Substitutions in a minibinder against Rhodoferax LolB

The starting design was a helical minibinder of 75 residues, modelled with its second helix lying across strands and loops of the outer-membrane lipoprotein LolB from Rhodoferax. All structures and binding effects described here came from computation rather than measurement.

Target sequence, possibly a single domain of the protein: MWYGKLLLRTHADPANQQGLAQTFNASFELQGNAQTGQLRLSTPLGTTAALVEWTSQEAKLNLPGKTQSFTNLDTLSQQLLGTVVPVAGFFDWLRGIDRPINGWSVDLSEFEQGKIGAHRQHPTPAAELRLLLEQ

Starting binder sequence: MREYELILKGLEALYKDKGLRNAFLYVQRKVELEKLVKAPEGSERAKRIIRWVKEVLRQNPEVADGVAEKVKEIQ

In silico complex, binder last:
């Protein structure tokens, strides 16, 4: 199980006039593996805001007062975060494995300090992700 | 109408017209701002939540502008 902080930046989408640039922070708790697991996202003030659960066959998003099912984590992350985020790939990065995933490149140069950076330029909009492990 | 209620309405309107693409960004603010409905006015918890929400809006100038435009339409 991993605990930490997550920052996601999504740039404005030049192909979508309604695609505003957005930056947000969350605390995360991650358990399981790429095939079966759970991701909990909480506000920086400590309130659980989203619970994500998946198996090899489906992914579920639990929001306050709403539950949705998705075919996979990619379609779920598009709905939850506004862009595809490779949540299943986090397990490699959290183990210090430098593996590009779905257009995301990872920066593990500060991995020993618990810092993981990742970015994607294509497909647009460009996005940046940062994970800070807390132990 | 209190300031946080205007912020909530602006965020909801912006989300409904798809100006806010990120459901978690909307839900995150909604979850914390709704706590203010039951919080004692002027409590330290309420002040901390409001301060935090304003800081996040300051970090997201396009979202903040969109909220302000929706708030003008309400008033």
């Amino acid at each position: 199980m991993w605990y930490g902080k997550l920052l996601l930046r999504t740039h404005a989408d030049p192909a979508n006039q309604q695609g505003l640039a957005q930056t947000f922070n969350a605390s995360f708790e991650l358990q399981g593996n790429a095939q079966t697991g759970q991701l909990r996202l909480s506000t920086p003030l400590g309130t659980t805001a989203a619970l994500v659960e998946w198996t090899s066959q489906e992914a579920k998003l639990n929001l306050p007062g709403k539950t949705q099912s998705f075919t996979n984590l990619d379609t779920l992350s598009q709905q939850l975060l506004g862009t595809v985020v490779p949540v299943a790939g986090f397990f490699d990065w959290l183990r210090g494995i430098d593996r590009p995933i779905n257009g995301w490149s990872v920066d593990l140069s500060e991995f020993e300090q618990g810092k993981i950076g990742a970015h994607r330029q294509h497909p647009t909009p460009a996005a940046e992700l940062r994970l800070l492990l807390e132990q | 109408m209190r300031e946080y209620e205007l912020i909530l309405k602006g965020l909801e309107a912006l989300y409904k017209d798809k100006g806010l693409r990120n459901a978690f960004l909307y839900v995150q603010r909604k979850v914390e701002l709704e706590k203010l409905v039951k919080a004692p006015e002027g409590s330290e918890r309420a002040k901390r939540i409001i301060r935090w929400v304003k800081e996040v809006l300051r970090q997201n100038p396009e979202v903040a502008d969109g909220v302000a435009e929706k708030v003008k339409e309400i008033q």

Residues belong to the binder unless they are marked as the target's. At the beginning of helix 2, Phe24 sat among target Phe24, Ala26, Leu41, Ala49, Ala50 and Leu80, and its backbone hydrogen-bonded to that of target Leu80. Leu25, Val27, Gln28 and Val31 continued the contact face, while Glu32 and Lys35 reached the target loop running from Thr43 to Thr47. Trp52 in helix 3 leaned on the same loop. Further contacts came from the loop residues Arg21, Asn22 and Ala23, and from Asn60 and Glu62. Each variant was compared with the parent sequence, meaning the best design up to that point.

1. The predicted effect of p.Lys35Ile + p.Trp52Tyr on affinity was detrimental. In the parent sequence, Lys35 hydrogen-bonded to target Thr47, and Trp52 covered target Pro44 and Leu45. Isoleucine has no side-chain donor and tyrosine offers a smaller ring, so either could have loosened the hold on this loop. The variant could not be placed reliably on the target, and the two effects could not be separated.

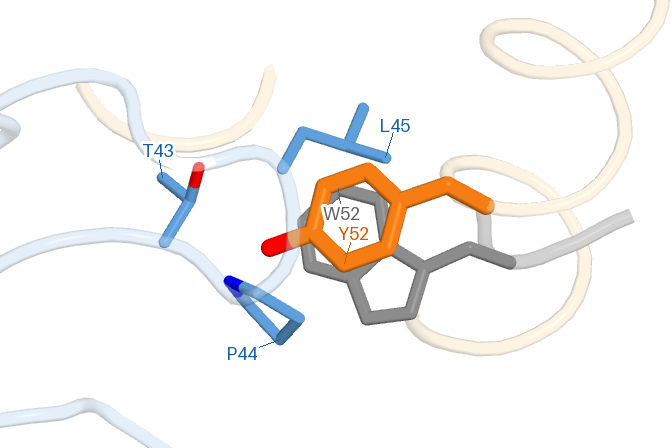
The p.Trp52Tyr substitution beside target Thr43, Pro44 and Leu45, with the old side chain in gray, the new one in orange and the target's residues in blue. Only one of the repeated predictions is pictured each time, with dashes for its possible hydrogen bonds; the text goes by what most predictions agree on, which may be fewer bonds.

2. For the p.Asn22Ser + p.Phe24Leu variant, the computed affinity declined sharply. Asn22 had hydrogen-bonded to the backbone of target Leu81, while Phe24 had occupied the hydrophobic patch around target Leu41 and Leu80. Both replacements were smaller, and shrinking two neighbouring contacts at once may have removed too much. No dependable model of the complex emerged, and neither substitution could be blamed alone.

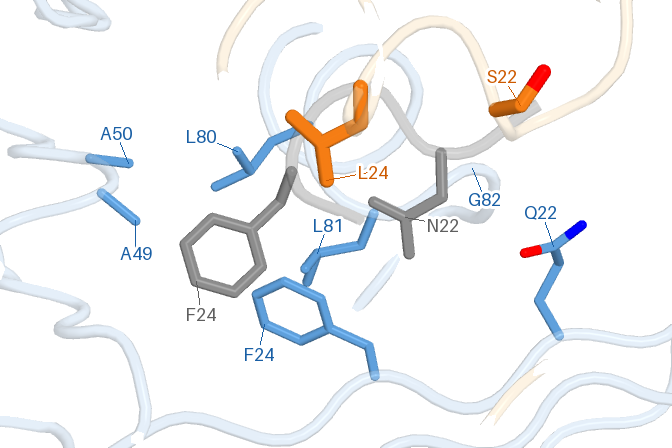
The p.Asn22Ser + p.Phe24Leu substitutions near target Gln22, Phe24, Ala49, Leu80 and Leu81.

3. When p.Glu32Val was applied to the binder, predicted binding went down steeply. Glu32 had hydrogen-bonded to target Thr43 and Thr47 while resting against target Leu45. The variant's position was uncertain, but a short, nonpolar valine cannot replace those bonds, and its branching is less favourable in a helix. This pair of threonines probably called for a polar partner with enough reach.

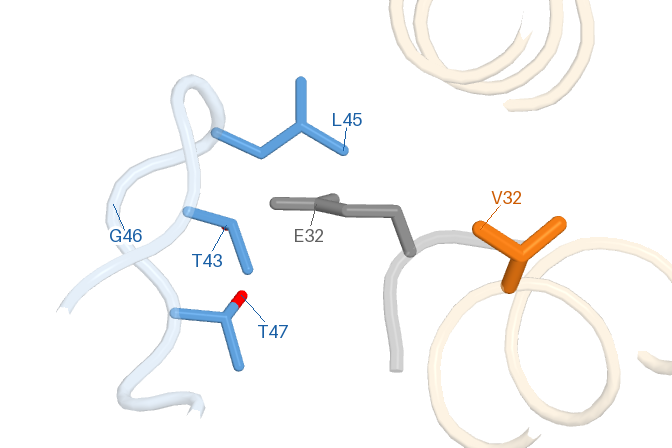
The p.Glu32Val substitution facing target Thr43, Leu45, Gly46 and Thr47.

4. With p.Phe24Tyr + p.Lys35Met, the complex was expected to form far less readily. Tyrosine added a hydroxyl to a ring that had sat in largely nonpolar surroundings, and methionine removed the amine that had bonded to target Thr47. Burying an unpaired hydroxyl and losing a hydrogen bond were both plausible costs, although no trustworthy binding geometry was obtained to tell them apart.

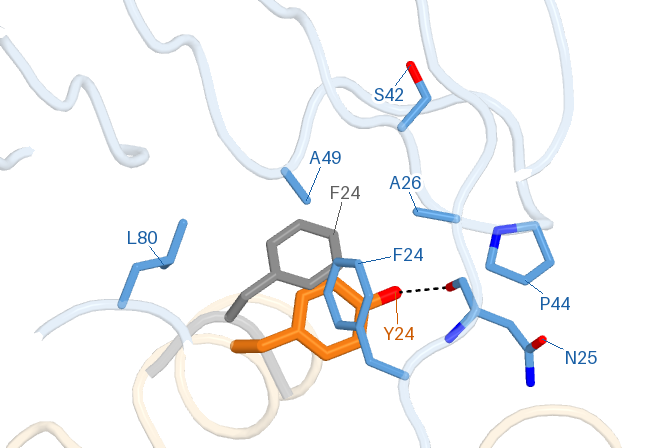
The p.Phe24Tyr substitution among target Phe24, Ala26, Ala49 and Leu80.

5. The modelled effect of p.Asn60Tyr on affinity was strongly detrimental. From the loop before helix 4, Asn60 had touched target Thr23 and hydrogen-bonded to its backbone. Tyrosine replaced the small amide with a bulky phenol, and the binder no longer had a well-defined place on the target. The old contacts alone did not explain so large a loss.

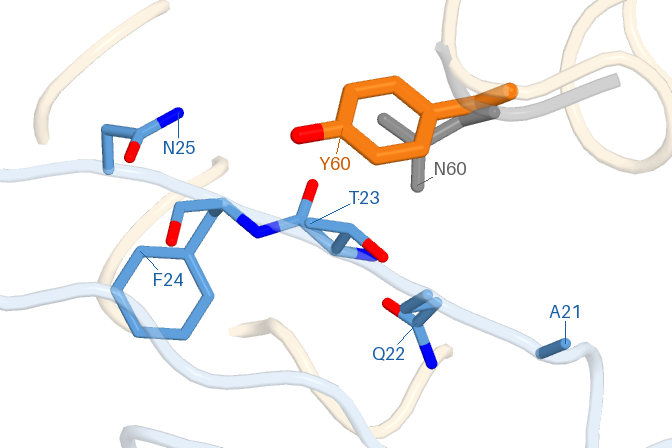
The p.Asn60Tyr variant laid onto the earlier design's pose, beside target Ala21 through Asn25.

6. For the p.Ala23Asn variant, the predicted affinity improved greatly. Ala23, just ahead of helix 2, had made a backbone hydrogen bond with target Leu80, whereas Asn23 bonded to target Gln22. Its neighbours also changed partners: Asn22 left target Leu81 for target Leu63, Arg21 lost its contact with target Gly19, and binder Lys18 and Leu20 both met target Leu20. An amide pairs well with glutamine, and the gain may have reflected both that pairing and the reseating of the loop. This variant became the parent sequence.

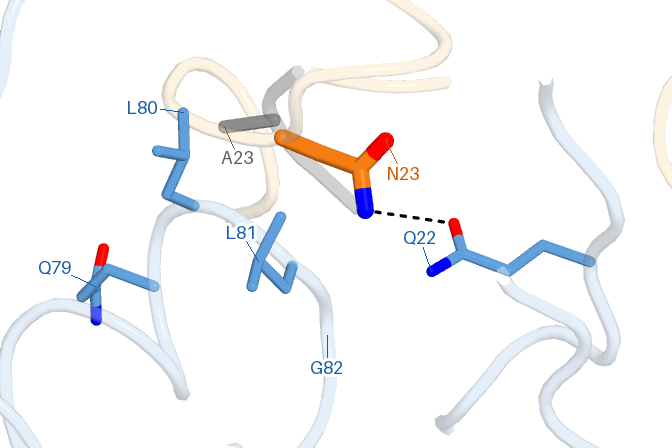
The p.Ala23Asn substitution near target Gln22, Gln79, Leu80 and Leu81.

7. When p.Gln28Met was applied, computed binding went down markedly. Gln28, in the middle of helix 2, had hydrogen-bonded to the backbone of target Asn25. Methionine kept the contact with target Thr43 and added target Phe24, but gave up that bond, and the bond from Asn23 to target Gln22 also disappeared. In this background, the polar losses may have outweighed the contacts gained by Tyr15, Val27 and Ile49.

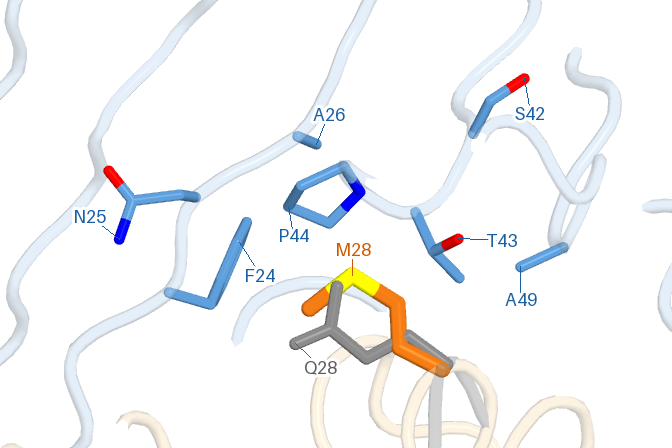
The p.Gln28Met substitution beside target Phe24, Asn25, Ala26 and Thr43.

8. After p.Phe24Leu + p.Arg29Leu, the complex was predicted to form more readily. Leu24 retained target Phe24, Leu41 and Leu80, including the backbone bond, and exchanged target Ala26, Ala49 and Ala50 for target Leu81. Position 29 in helix 2 had no persistent contact before or after. Elsewhere, Tyr15 bonded to target Gln22, Val27 met target Pro64, and Ile49 met target Leu45. The hydrophobic patch could evidently accept leucine, despite variant 2, but leucine at 29 might also have steadied the binder, so the credit belonged to the pair. Both were carried forward with Asn23 in the new parent sequence.

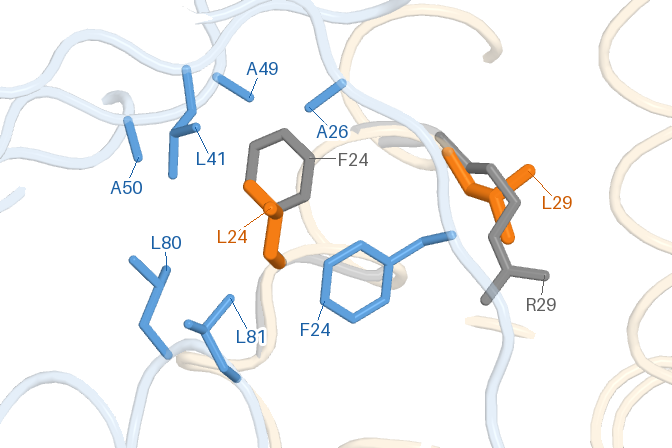
The p.Phe24Leu + p.Arg29Leu substitutions with target Phe24, Leu41, Leu80 and Leu81.

9. The expected effect of p.Glu32Ser on affinity was detrimental. Serine only grazed target Thr43, losing the glutamate's hydrogen bonds to both threonines, and Trp52 came away from target Leu45. Gains elsewhere, including a bond from Gln59 to target Asn25, did not compensate. Together with variant 3, this suggested that position 32 needed length as well as polarity.

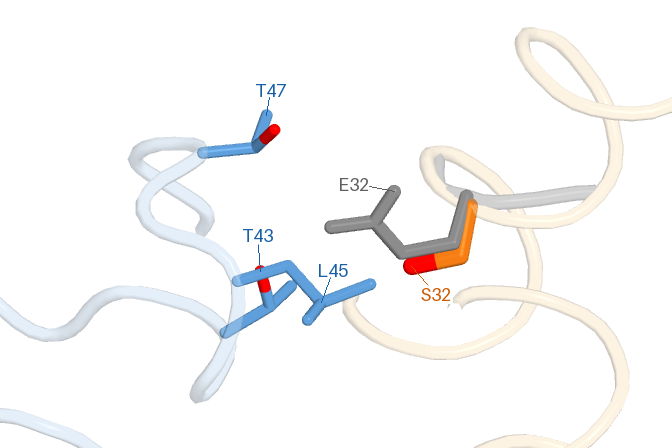
The p.Glu32Ser substitution facing target Thr43, Leu45 and Thr47.

10. For the p.Tyr15Phe variant, the modelled affinity held steady. Removing the hydroxyl from this helix 1 residue ended its hydrogen bond to target Gln22, but the ring stayed against target Leu20. Val63 gained contact with that leucine, while Lys18, Leu25 and Glu62 each lost an interaction. The hydroxyl appeared dispensable, but with no gain, the substitution was not kept.

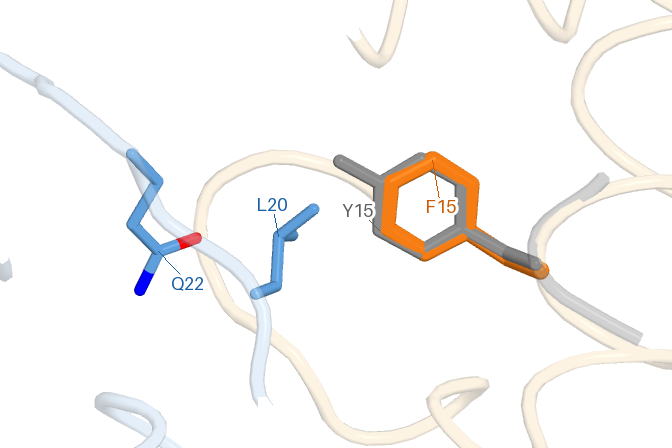
The p.Tyr15Phe substitution beside target Leu20 and Gln22.

11. When p.Asn60Phe was applied, predicted binding stayed flat. Phenylalanine lay against target Thr23 in place of the hydrogen bond to its backbone. Asn23 gained contact with target Phe24, while Tyr15 and Lys18 withdrew from target Leu20 and Tyr15 lost its bond to target Gln22. An aromatic ring was thus tolerated here, and the contrast with variant 5 could have come from the tyrosine hydroxyl or from the different parent sequence.

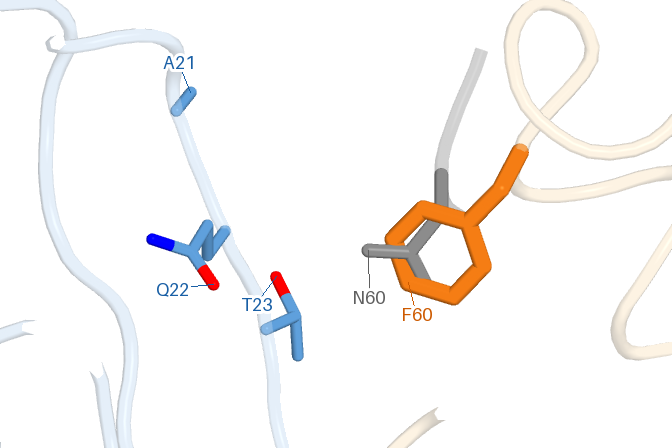
The p.Asn60Phe substitution near target Ala21, Gln22 and Thr23.

12. With p.Gln28Met + p.Trp52Tyr, the complex was expected to form about as readily as before. Met28 traded the bond to target Asn25 for contacts with target Phe24 and Ala26, and Tyr52 covered target Pro44 and Leu45 as tryptophan had. Nonpolar packing may have balanced the missing bond. The tolerance of tyrosine also cast suspicion on p.Lys35Ile in variant 1, though the backgrounds differed.

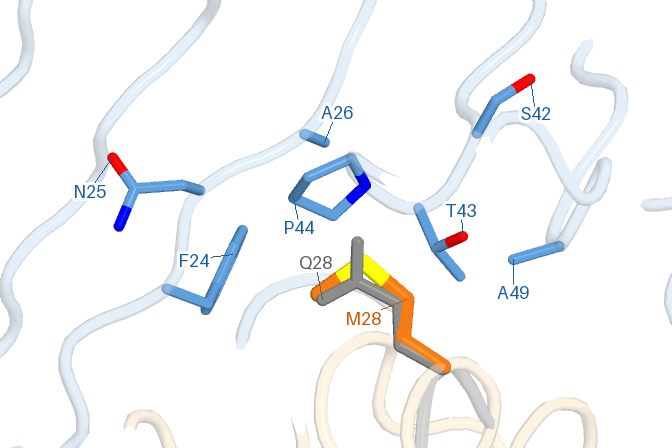
The p.Gln28Met substitution among target Phe24, Asn25, Ala26, Thr43 and Pro44.

13. The computed effect of p.Leu25Tyr on affinity was detrimental. Leu25, early in helix 2, had rested on target Gln22 and Phe24. Tyrosine kept both and added target Thr23, while Glu62 picked up target Leu20, so the contacts did not account for the decline. The larger, more polar side chain may have fitted this strand less comfortably despite touching more of it.

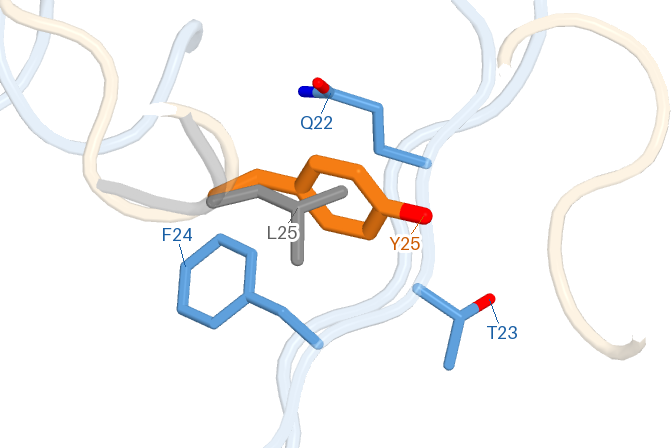
The p.Leu25Tyr substitution against target Gln22, Thr23 and Phe24.

14. For the p.Asp17Asn variant, the predicted affinity was essentially unchanged. Asp17 in helix 1 had made a backbone hydrogen bond with target Gln18, whereas Asn17 had no lasting contact. Neither the negative charge nor this bond to a target loop seemed to contribute much.

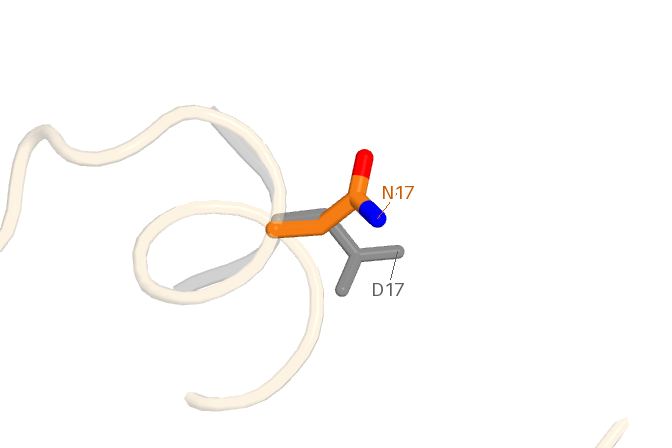
The p.Asp17Asn substitution, with no target residue close enough to be drawn.

15. When p.Asn23His was applied, modelled binding stayed level. Histidine preserved the hydrogen bond to target Gln22, added one to the backbone of target Leu81, and nestled against target Gln22, Phe24 and Leu81. Contacts also shifted at Tyr15, Lys18 and Val63. Since the extra interactions brought no gain, the useful feature was probably the hydrogen bonding that histidine and asparagine shared. Asn23 was retained.

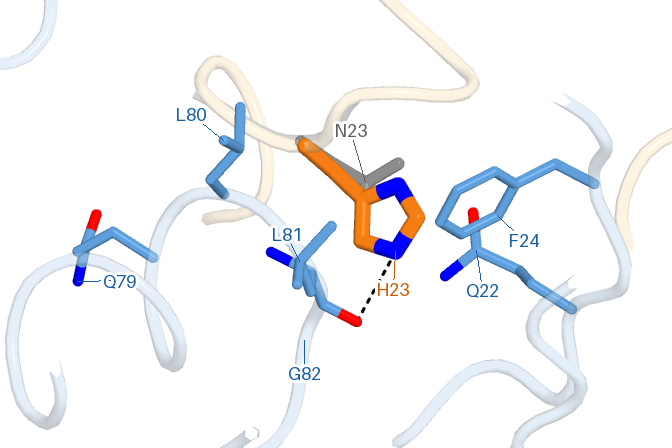
The p.Asn23His substitution near target Gln22, Phe24, Leu80 and Leu81.

16. After p.Gln28Met + p.Ala64Val, the complex was predicted to form as readily as with the parent sequence. Met28 again lay against target Phe24, Ala26 and Thr43 without bonding to target Asn25. Position 64 in helix 4 made no sustained contact as either residue, so the added bulk apparently had nothing on the target to engage.

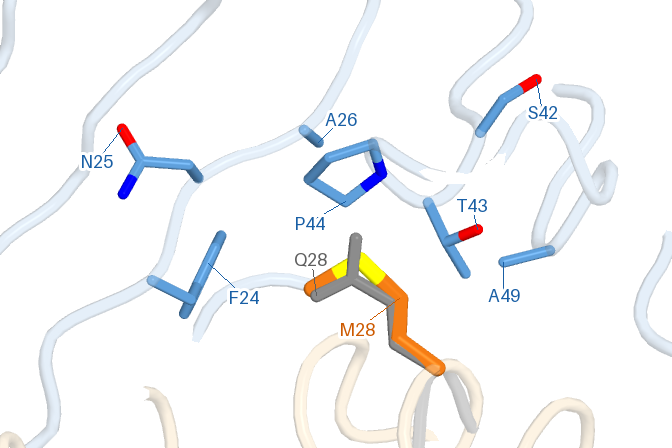
The p.Gln28Met substitution near target Phe24, Ala26, Ser42 and Thr43.

17. No effect on affinity was expected from p.Val63Ile. Val63 in helix 4 had only brushed target Leu20 and Gln22. The longer isoleucine made firmer contact with target Gln22, but neighbouring Glu62 lost its hydrogen bond to the backbone of target Ala21. The two small changes may have cancelled.

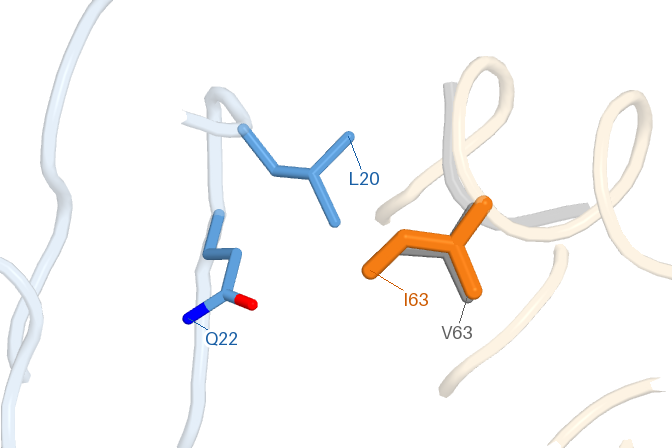
The p.Val63Ile substitution beside target Leu20 and Gln22.

18. For the p.Arg21Glu variant, the computed affinity held steady. Reversing a positive charge near target Lys66 could in principle have created a salt bridge. However, both arginine and glutamate made only glancing contact with target Leu63 and Lys66, so this loop position was probably too loosely engaged for its charge to matter.

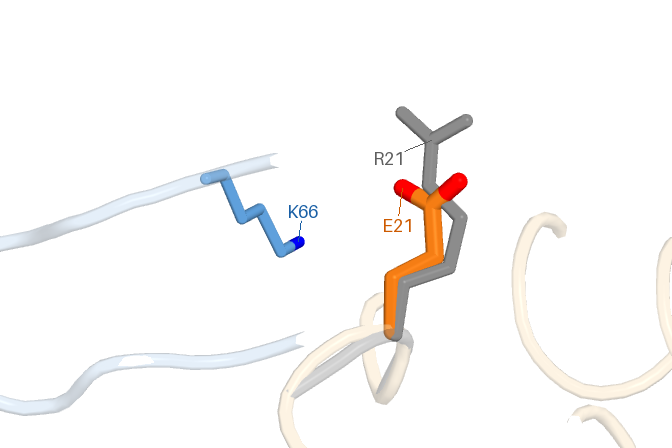
The p.Arg21Glu substitution near target Lys66.

19. When p.Gln28Met was applied alone to this parent sequence, predicted binding stayed flat. Methionine once more exchanged the bond to target Asn25 for packing against target Phe24 and Ala26, while keeping target Thr43. In variant 7, where the same substitution was very costly, it had not reached target Ala26, which binder Phe24 contacted in that parent sequence. Leu24 may have freed this space, although Leu29 arrived with it. The value of a substitution evidently depended on the sequence around it.

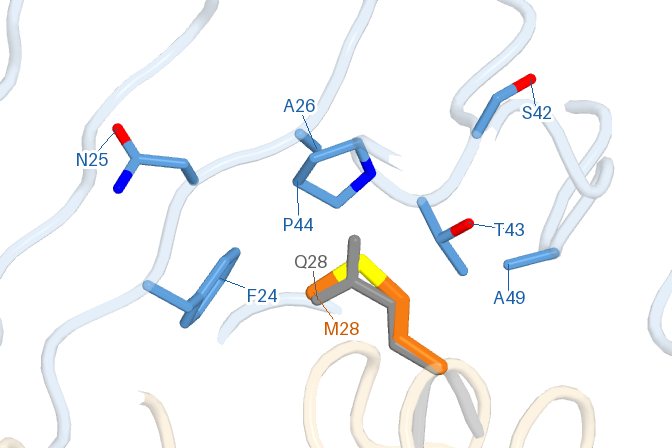
The p.Gln28Met substitution with target Phe24, Asn25, Ala26, Thr43 and Ala49.

The best design overall was variant 8, which carried p.Ala23Asn + p.Phe24Leu + p.Arg29Leu. It was predicted to bind far better than the starting design, and its interface was modelled with confidence.

Final binder sequence: MREYELILKGLEALYKDKGLRNNLLYVQLKVELEKLVKAPEGSERAKRIIRWVKEVLRQNPEVADGVAEKVKEIQ

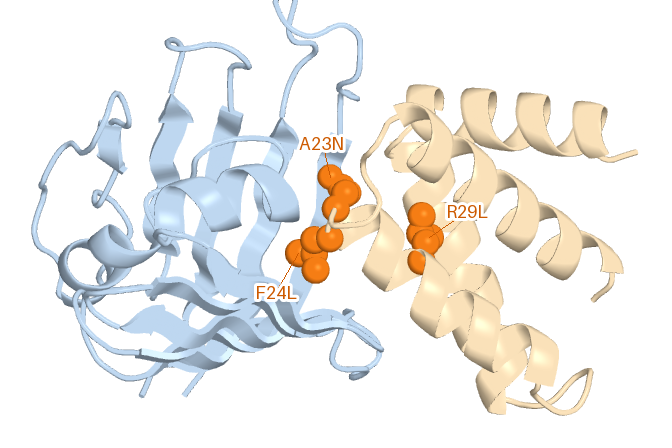
The whole final complex, with the target in pale blue, the binder in pale orange and the side chains that differ from the start as orange spheres.

Against this target, the predictions favoured a helix with a nonpolar contact face and hydrogen bonds at both ends. At one end, position 23 did best with a polar side chain able to bond to target Gln22, either asparagine or histidine. Beside it, Asn22 bonded to target Lys66, Gln68 and Gln79 in the final model. The nonpolar face comprised Leu24, favoured together with Leu29, against target Phe24, Leu41, Leu80 and Leu81, followed by Leu25 on the target strand and Val27 and Val31 around target Pro64. At the other end, the long, polar Glu32 bridged target Thr43 and Thr47, supported by Lys35 and by an aromatic residue at 52 over target Pro44 and Leu45.

The predictions disfavoured short side chains at 32, tyrosine at 25 and, in the starting background, tyrosine at 60. Serine at 22, tyrosine at 24 and nonpolar residues at 35 appeared only in losing pairs, so the case against each was less certain. Glutamine was the safer choice at 28, since methionine matched it only once Leu24 and Leu29 were present. The substitutions tried at positions 15, 17, 21, 63 and 64 were tolerated but brought no predicted gain.